# Mutating a minibinder against a viral MoaD/ThiS family protein

The target is a MoaD/ThiS family protein from Prokaryotic dsDNA virus sp.

Target sequence: MANTRTIRWLAGGGFVDKEVTSLTVAQLRAELEISSNADIAVNGTNVADTHELTDGSVVAAVQNNKSGGCQ

Starting minibinder: SPELEESKRELLELLRELVDVMGPNAPILRRLYVNIARENSERYSVRNLIEVVEIFAEFARDAVRGDPERRRRLRALERRIRRAIRRARRRLQ

All structures and binding changes here are a computational model's predictions, and none was measured.

## Step 1: R31F/E58Y

R31F/E58Y gave a large predicted loss against the starting design, the initial incumbent. Binder Arg31, on helix 2, had formed a salt bridge with target Asp39 and hydrogen bonds to the backbone of Val62 and Gln63, which a phenyl ring cannot do. Binder Glu58, on helix 3, had only grazed target Arg8. The variant could not be placed reliably, and losing the arginine was the likelier cause.

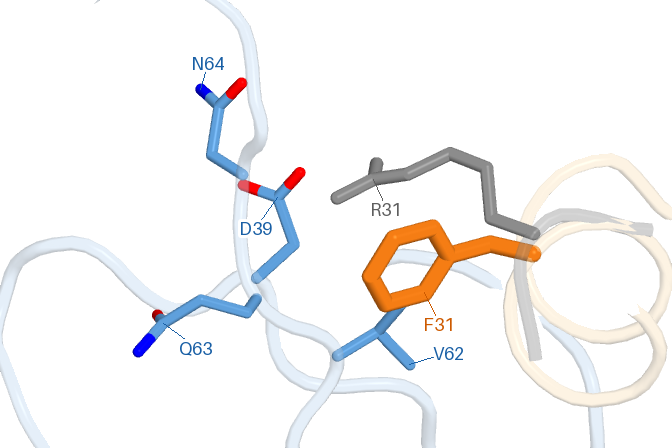
R31F overlaid on the earlier design's pose, with the old side chain gray, the new one orange, and target Asp39, Val62, Gln63 and Asn64 blue. Only one of the repeated predictions is pictured each time, with dashes for its possible hydrogen bonds; a bond that most other predictions lack is treated as absent in the text.

## Step 2: E51L

Predicted affinity decreased with E51L. Glu51, on binder helix 3, had rested against target Phe15, whereas leucine only brushed Arg8. The binder's Arg43 also lost contact with target Gly12. A greasier side chain beside an aromatic ring sounds attractive, but this one did not engage the ring in the model.

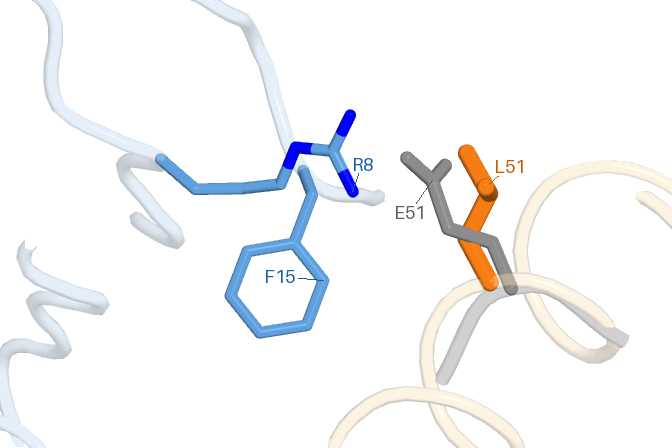
E51L with target Arg8 and Phe15.

## Step 3: R31N/F59Y

The calculation strongly disfavored R31N/F59Y, and no dependable pose emerged. Asparagine at binder position 31 lacked arginine's charge and reach toward target Asp39. Tyrosine added a hydroxyl at binder position 59, on helix 3, where phenylalanine had lain against target Asn43, Gly44 and Val58. Either mutation could have been responsible.

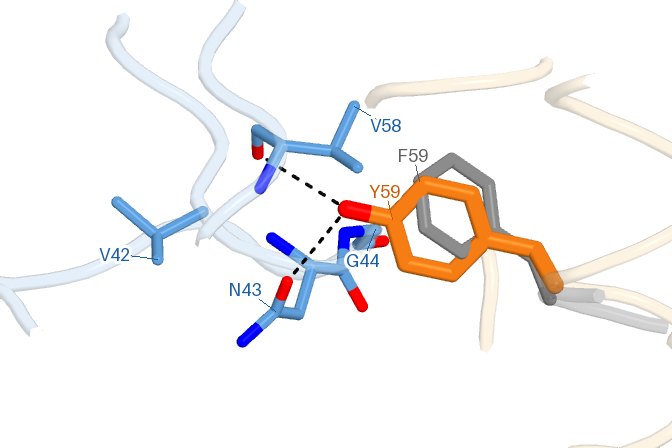
F59Y with target Val42, Asn43, Gly44 and Val58.

## Step 4: I55L

The predicted effect of I55L was negative. Ile55, on binder helix 3, had contacted target Arg8, Phe15 and Val58, and with leucine the binding mode became uncertain. The two side chains are isomers with different branch points, so this strand surface probably cared about shape as well as hydrophobicity.

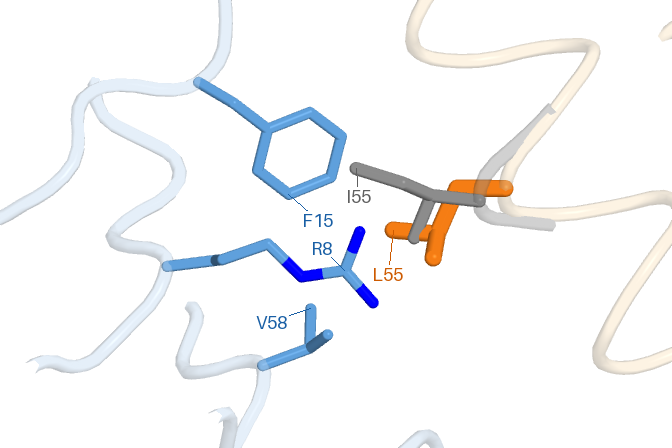
I55L with target Arg8, Phe15 and Val58.

## Step 5: I28K

I28K sharply decreased predicted affinity. Ile28, on binder helix 2, had nestled among target Asp39, Ala41, Thr45, Asn46 and Val62, while the lysine variant had no trustworthy placement. Despite the nearby aspartate, a long charged chain was apparently a poor substitute for a compact nonpolar one.

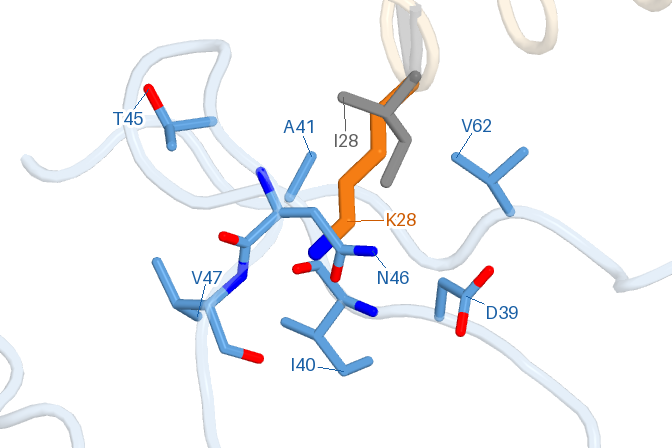
I28K overlaid on the earlier design's pose, near target Asp39, Ala41, Thr45, Asn46 and Val62.

## Step 6: E58L

E58L left the prediction essentially unchanged, and the incumbent stayed. The binder's Glu58 had made only glancing contact with target Arg8, and leucine made no persistent contact at all. In this background the glutamate seemed dispensable, which supported the suspicion that position 31 caused the loss in step 1.

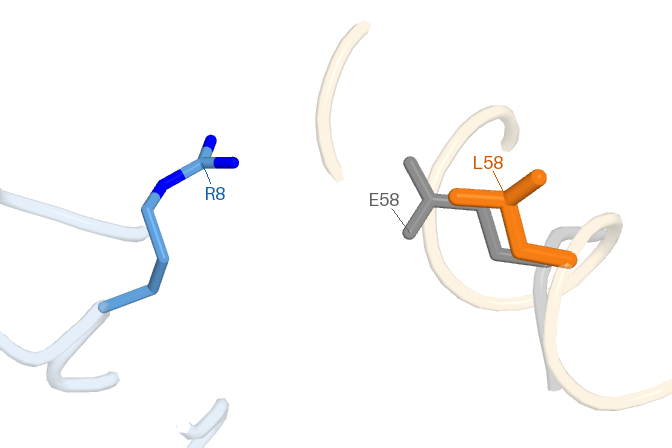
E58L with target Arg8.

## Step 7: R38I/Y44F

R38I/Y44F came out as a predicted loss. On binder helix 2, Arg38 had skimmed target Asn65, and isoleucine had no lasting contact. In the following binder loop, Tyr44 had lain on target Gly13, while phenylalanine spread across Leu10, Gly12, Gly13 and Gly14. That broader contact did not explain the result, and neither mutation was tested alone.

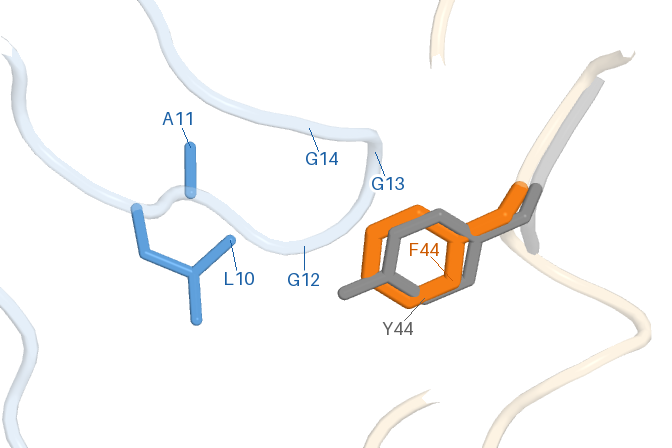
Y44F with target Leu10, Ala11, Gly12, Gly13 and Gly14.

## Step 8: L29K/F59T

For L29K/F59T, the predicted effect was strongly negative. Leu29, on binder helix 2, and Phe59, on helix 3, had both leaned on the target loop at Gly44. The model found no convincing arrangement for the variant. A charged residue and a small polar one plausibly stripped that loop of its nonpolar cover, though their shares could not be separated.

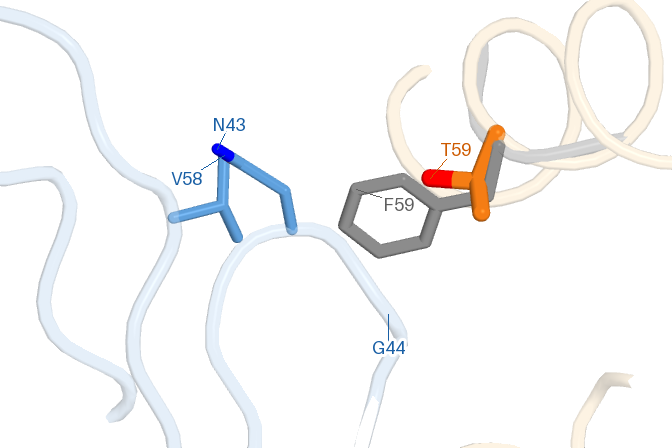
F59T overlaid on the earlier design's pose, near target Asn43, Gly44 and Val58.

## Step 9: R31S

R31S was disfavored by the calculation. At binder position 31, serine kept only a faint touch on target Val62, giving up the Asp39 salt bridge and the backbone hydrogen bonds. This mutation isolated the arginine's contribution and suggested that its length and charged tip mattered, consistent with the phenylalanine and asparagine variants.

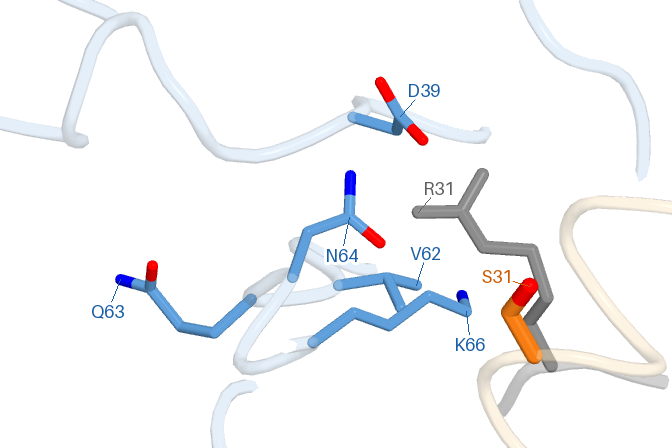
R31S with target Asp39, Val62, Gln63, Asn64 and Lys66.

## Step 10: L29M/N35Q

L29M/N35Q produced a large predicted gain and became the incumbent. Binder Met29 sat against target Gly44, as leucine had. Further along binder helix 2, Asn35 had scarcely reached target Val62, but Gln35 hydrogen-bonded to the backbone of Ala61 and Gln63. The binder's Arg31 lost its hydrogen bond to the target Val62 backbone.

Glutamine's extra methylene probably brought its amide within reach of the target strand, whose backbone offers polar partners whatever its side chains are. That was the most visible change, but the gain belonged to the pair, and both mutations were carried forward.

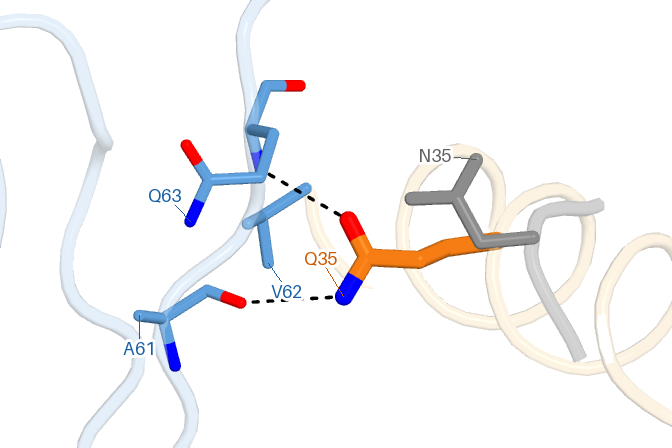
N35Q with target Ala61, Val62 and Gln63.

## Step 11: V52Y

Predicted affinity fell steeply with V52Y. Val52, on binder helix 3, had sat against target Phe15. Tyrosine instead contacted Leu10 and Gly14 and hydrogen-bonded to the Gly14 backbone. Binder Glu51 picked up Phe15, but binder Asn48 and Ile55 lost target Gly14 and Arg8, respectively. The bulky ring likely disturbed the helix's fit by more than its new hydrogen bond repaid.

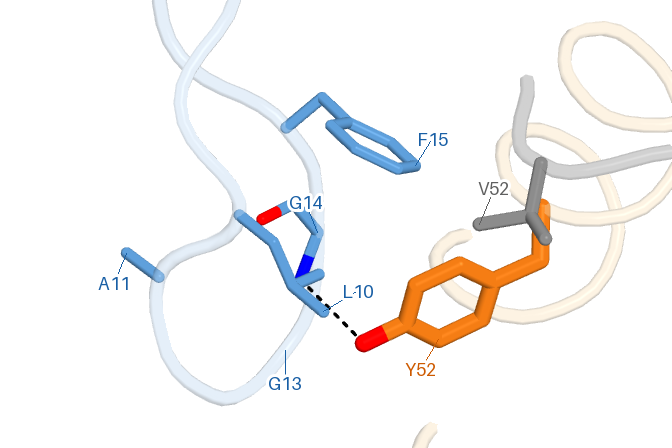
V52Y with target Leu10, Ala11, Gly13, Gly14 and Phe15.

## Step 12: I28K

On the L29M/N35Q incumbent, I28K brought a large predicted loss. Binder Ile28 had been touching target Ala41, Thr45, Asn46 and Val62, and lysine again left the pose unresolved. The new hydrogen bonds from binder Gln35 evidently could not make up for a charge at this closely fitted spot.

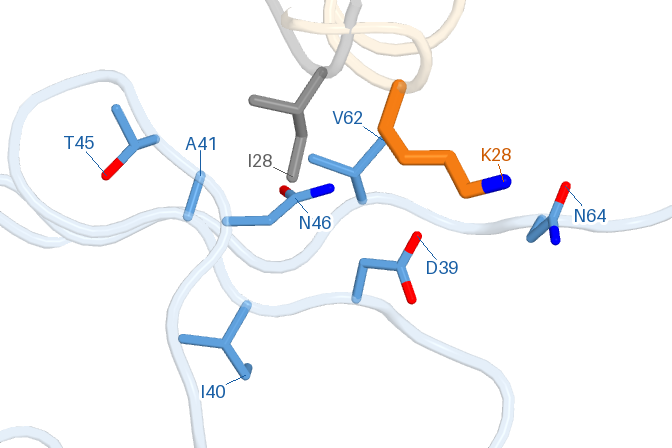
I28K with target Asp39, Ala41, Thr45, Asn46 and Val62.

## Step 13: L32T

L32T had a negative predicted effect. Leu32, on binder helix 2, had covered a hydrophobic strand patch made of target Leu10, Ala60 and Val62. The shorter, more polar threonine only grazed Leu10 and Val62. Binder Arg31 gained a hydrogen bond to target Asn64, apparently too little to offset the thinner packing.

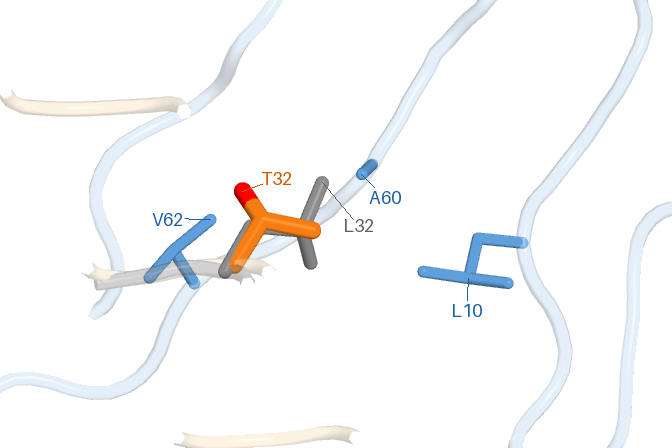
L32T with target Leu10, Ala60 and Val62.

## Step 14: F59L

The calculation strongly favored F59L, which joined L29M/N35Q in the incumbent. Binder Phe59 had contacted target Asn43, Gly44 and Val58, and leucine kept Asn43 and Val58. Nearby, binder Phe56 gained contact with target Phe15, while binder Asn48 lost its packing against target Gly14 and binder Ile55 lost Arg8.

One reading is that a smaller but still hydrophobic side chain let helix 3 settle differently, bringing Phe56 onto the target's aromatic ring. If so, the benefit arose away from the mutated residue.

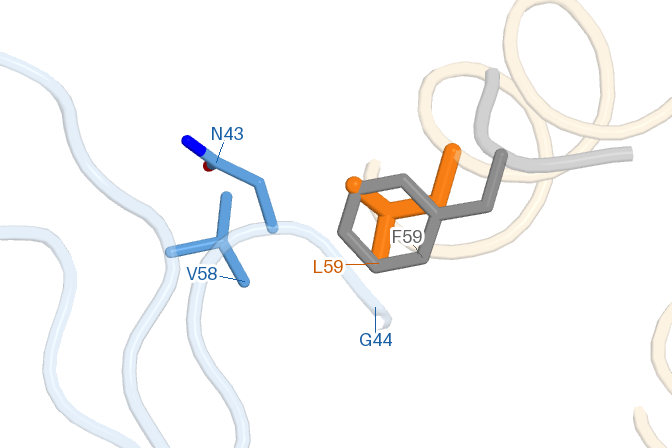
F59L with target Asn43, Gly44 and Val58.

## Step 15: Q35W/L59T

A large predicted loss followed Q35W/L59T, along with an unreliable pose. Tryptophan replaced the binder amide that had bonded to the backbone of target Ala61 and Gln63. Threonine shortened the binder side chain that had met target Asn43 and Val58 and made it more polar. Both were plausible causes, so the loss could not be assigned to one.

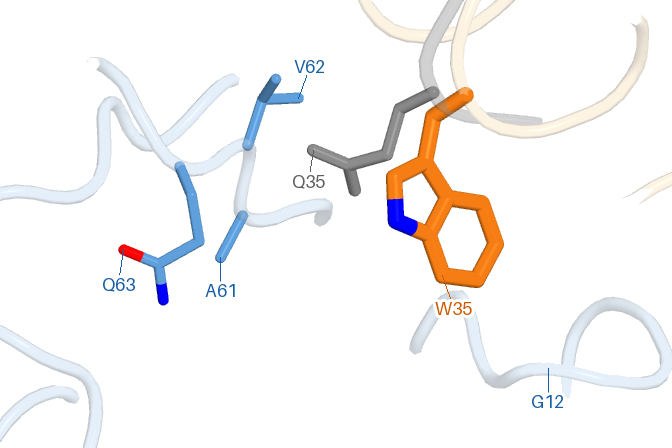
Q35W with target Gly12, Ala61, Val62 and Gln63.

## Step 16: L59F/D67N

L59F/D67N was heavily disfavored by the calculation. Binder Phe59 regained target Gly44 alongside Asn43 and Val58, but binder Phe56 lost target Phe15. Binder Asn48 recovered its packing against target Gly14 while losing its hydrogen bond to the Gly13 backbone. Binder loop position 67 made no steady contact as either aspartate or asparagine. Because this largely reversed step 14, the phenylalanine was the likely cause, although D67N was not tested separately.

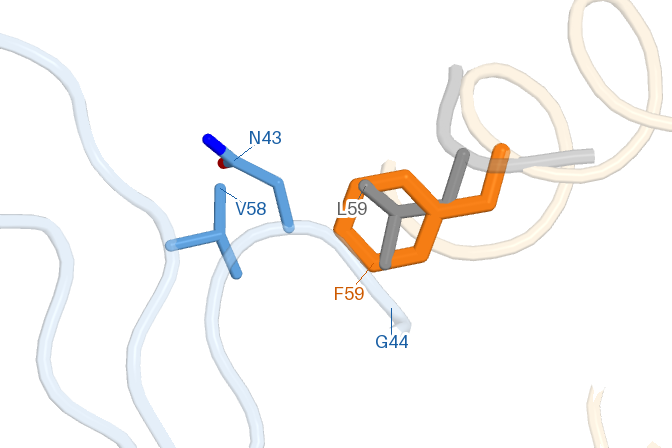
L59F with target Asn43, Gly44 and Val58.

## Step 17: M29T/V52W

With M29T/V52W, predicted affinity decreased greatly. Binder Met29 had rested on target Gly44 and binder Val52 on target Phe15, and the variant could not be positioned with any certainty. Tryptophan may have crowded the site, as tyrosine seemed to in step 11, but the short threonine could also have left Gly44 uncovered.

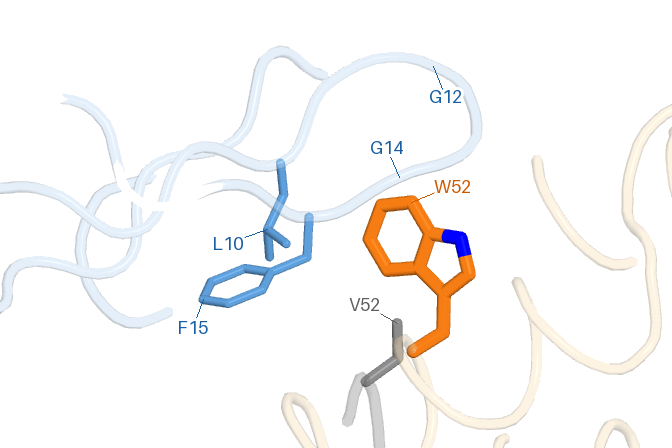
V52W with target Leu10, Gly12, Gly14 and Phe15.

## Step 18: I28Y

The predicted effect of I28Y was strongly negative. Binder Ile28 had fitted among target Asp39, Ala41, Thr45, Asn46 and Val62. Tyrosine touched and hydrogen-bonded to Asn46 but gave up the rest. Together with the lysine results, this suggested a site suited to a compact hydrophobic side chain.

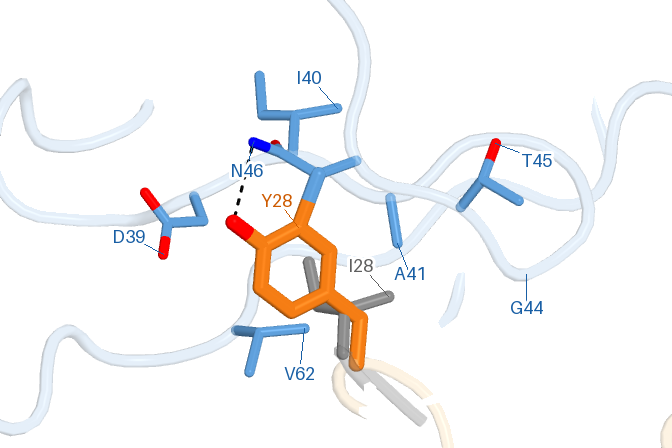
I28Y with target Asp39, Ala41, Thr45, Asn46 and Val62.

## The resulting design

The best design overall was L29M/N35Q/F59L, with a large predicted gain over the start and a confidently modelled interface.

Final sequence: SPELEESKRELLELLRELVDVMGPNAPIMRRLYVQIARENSERYSVRNLIEVVEIFAELARDAVRGDPERRRRLRALERRIRRAIRRARRRLQ

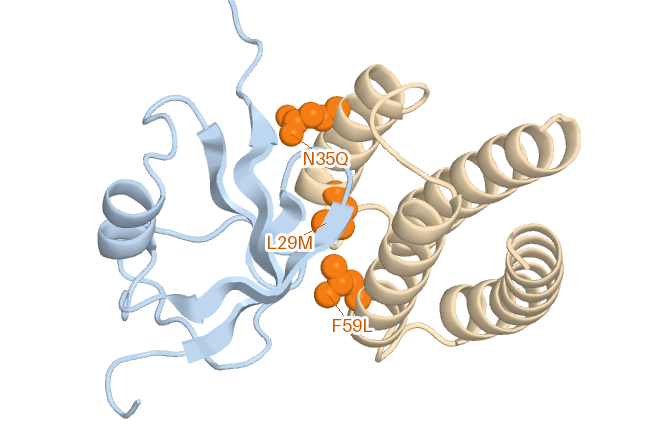
The final complex, with the target pale blue, the binder pale orange, and the side chains that differ from the start as orange spheres.

## What this target wants from a binder

On binder helix 2, the predictions favored a compact hydrophobic Ile28 against target Ala41 and Val62, and Leu32 over target Leu10, Ala60 and Val62. Beside these, they favored long polar side chains that reached the target backbone: Arg31, which also paired with target Asp39, and Gln35. The latter was favored together with Met29, which covered target Gly44.

On binder helix 3, they favored modest aliphatic residues: Val52 and Ile55 at target Phe15, and Leu59 at target Asn43 and Val58, an arrangement in which binder Phe56 also reached Phe15. Binder Tyr44 and Asn48 met the target's glycine-rich turn, though neither was tested alone. Binder Glu58 formed a salt bridge with target Arg8 in the final model, but replacing it earlier had been neutral.

The predictions argued against lysine or tyrosine at binder position 28, aromatic bulk at 52 or 59, shorter side chains at 31 or 32, and leucine at 51 or 55. A new hydrogen bond was not favored when it came at the cost of existing close packing.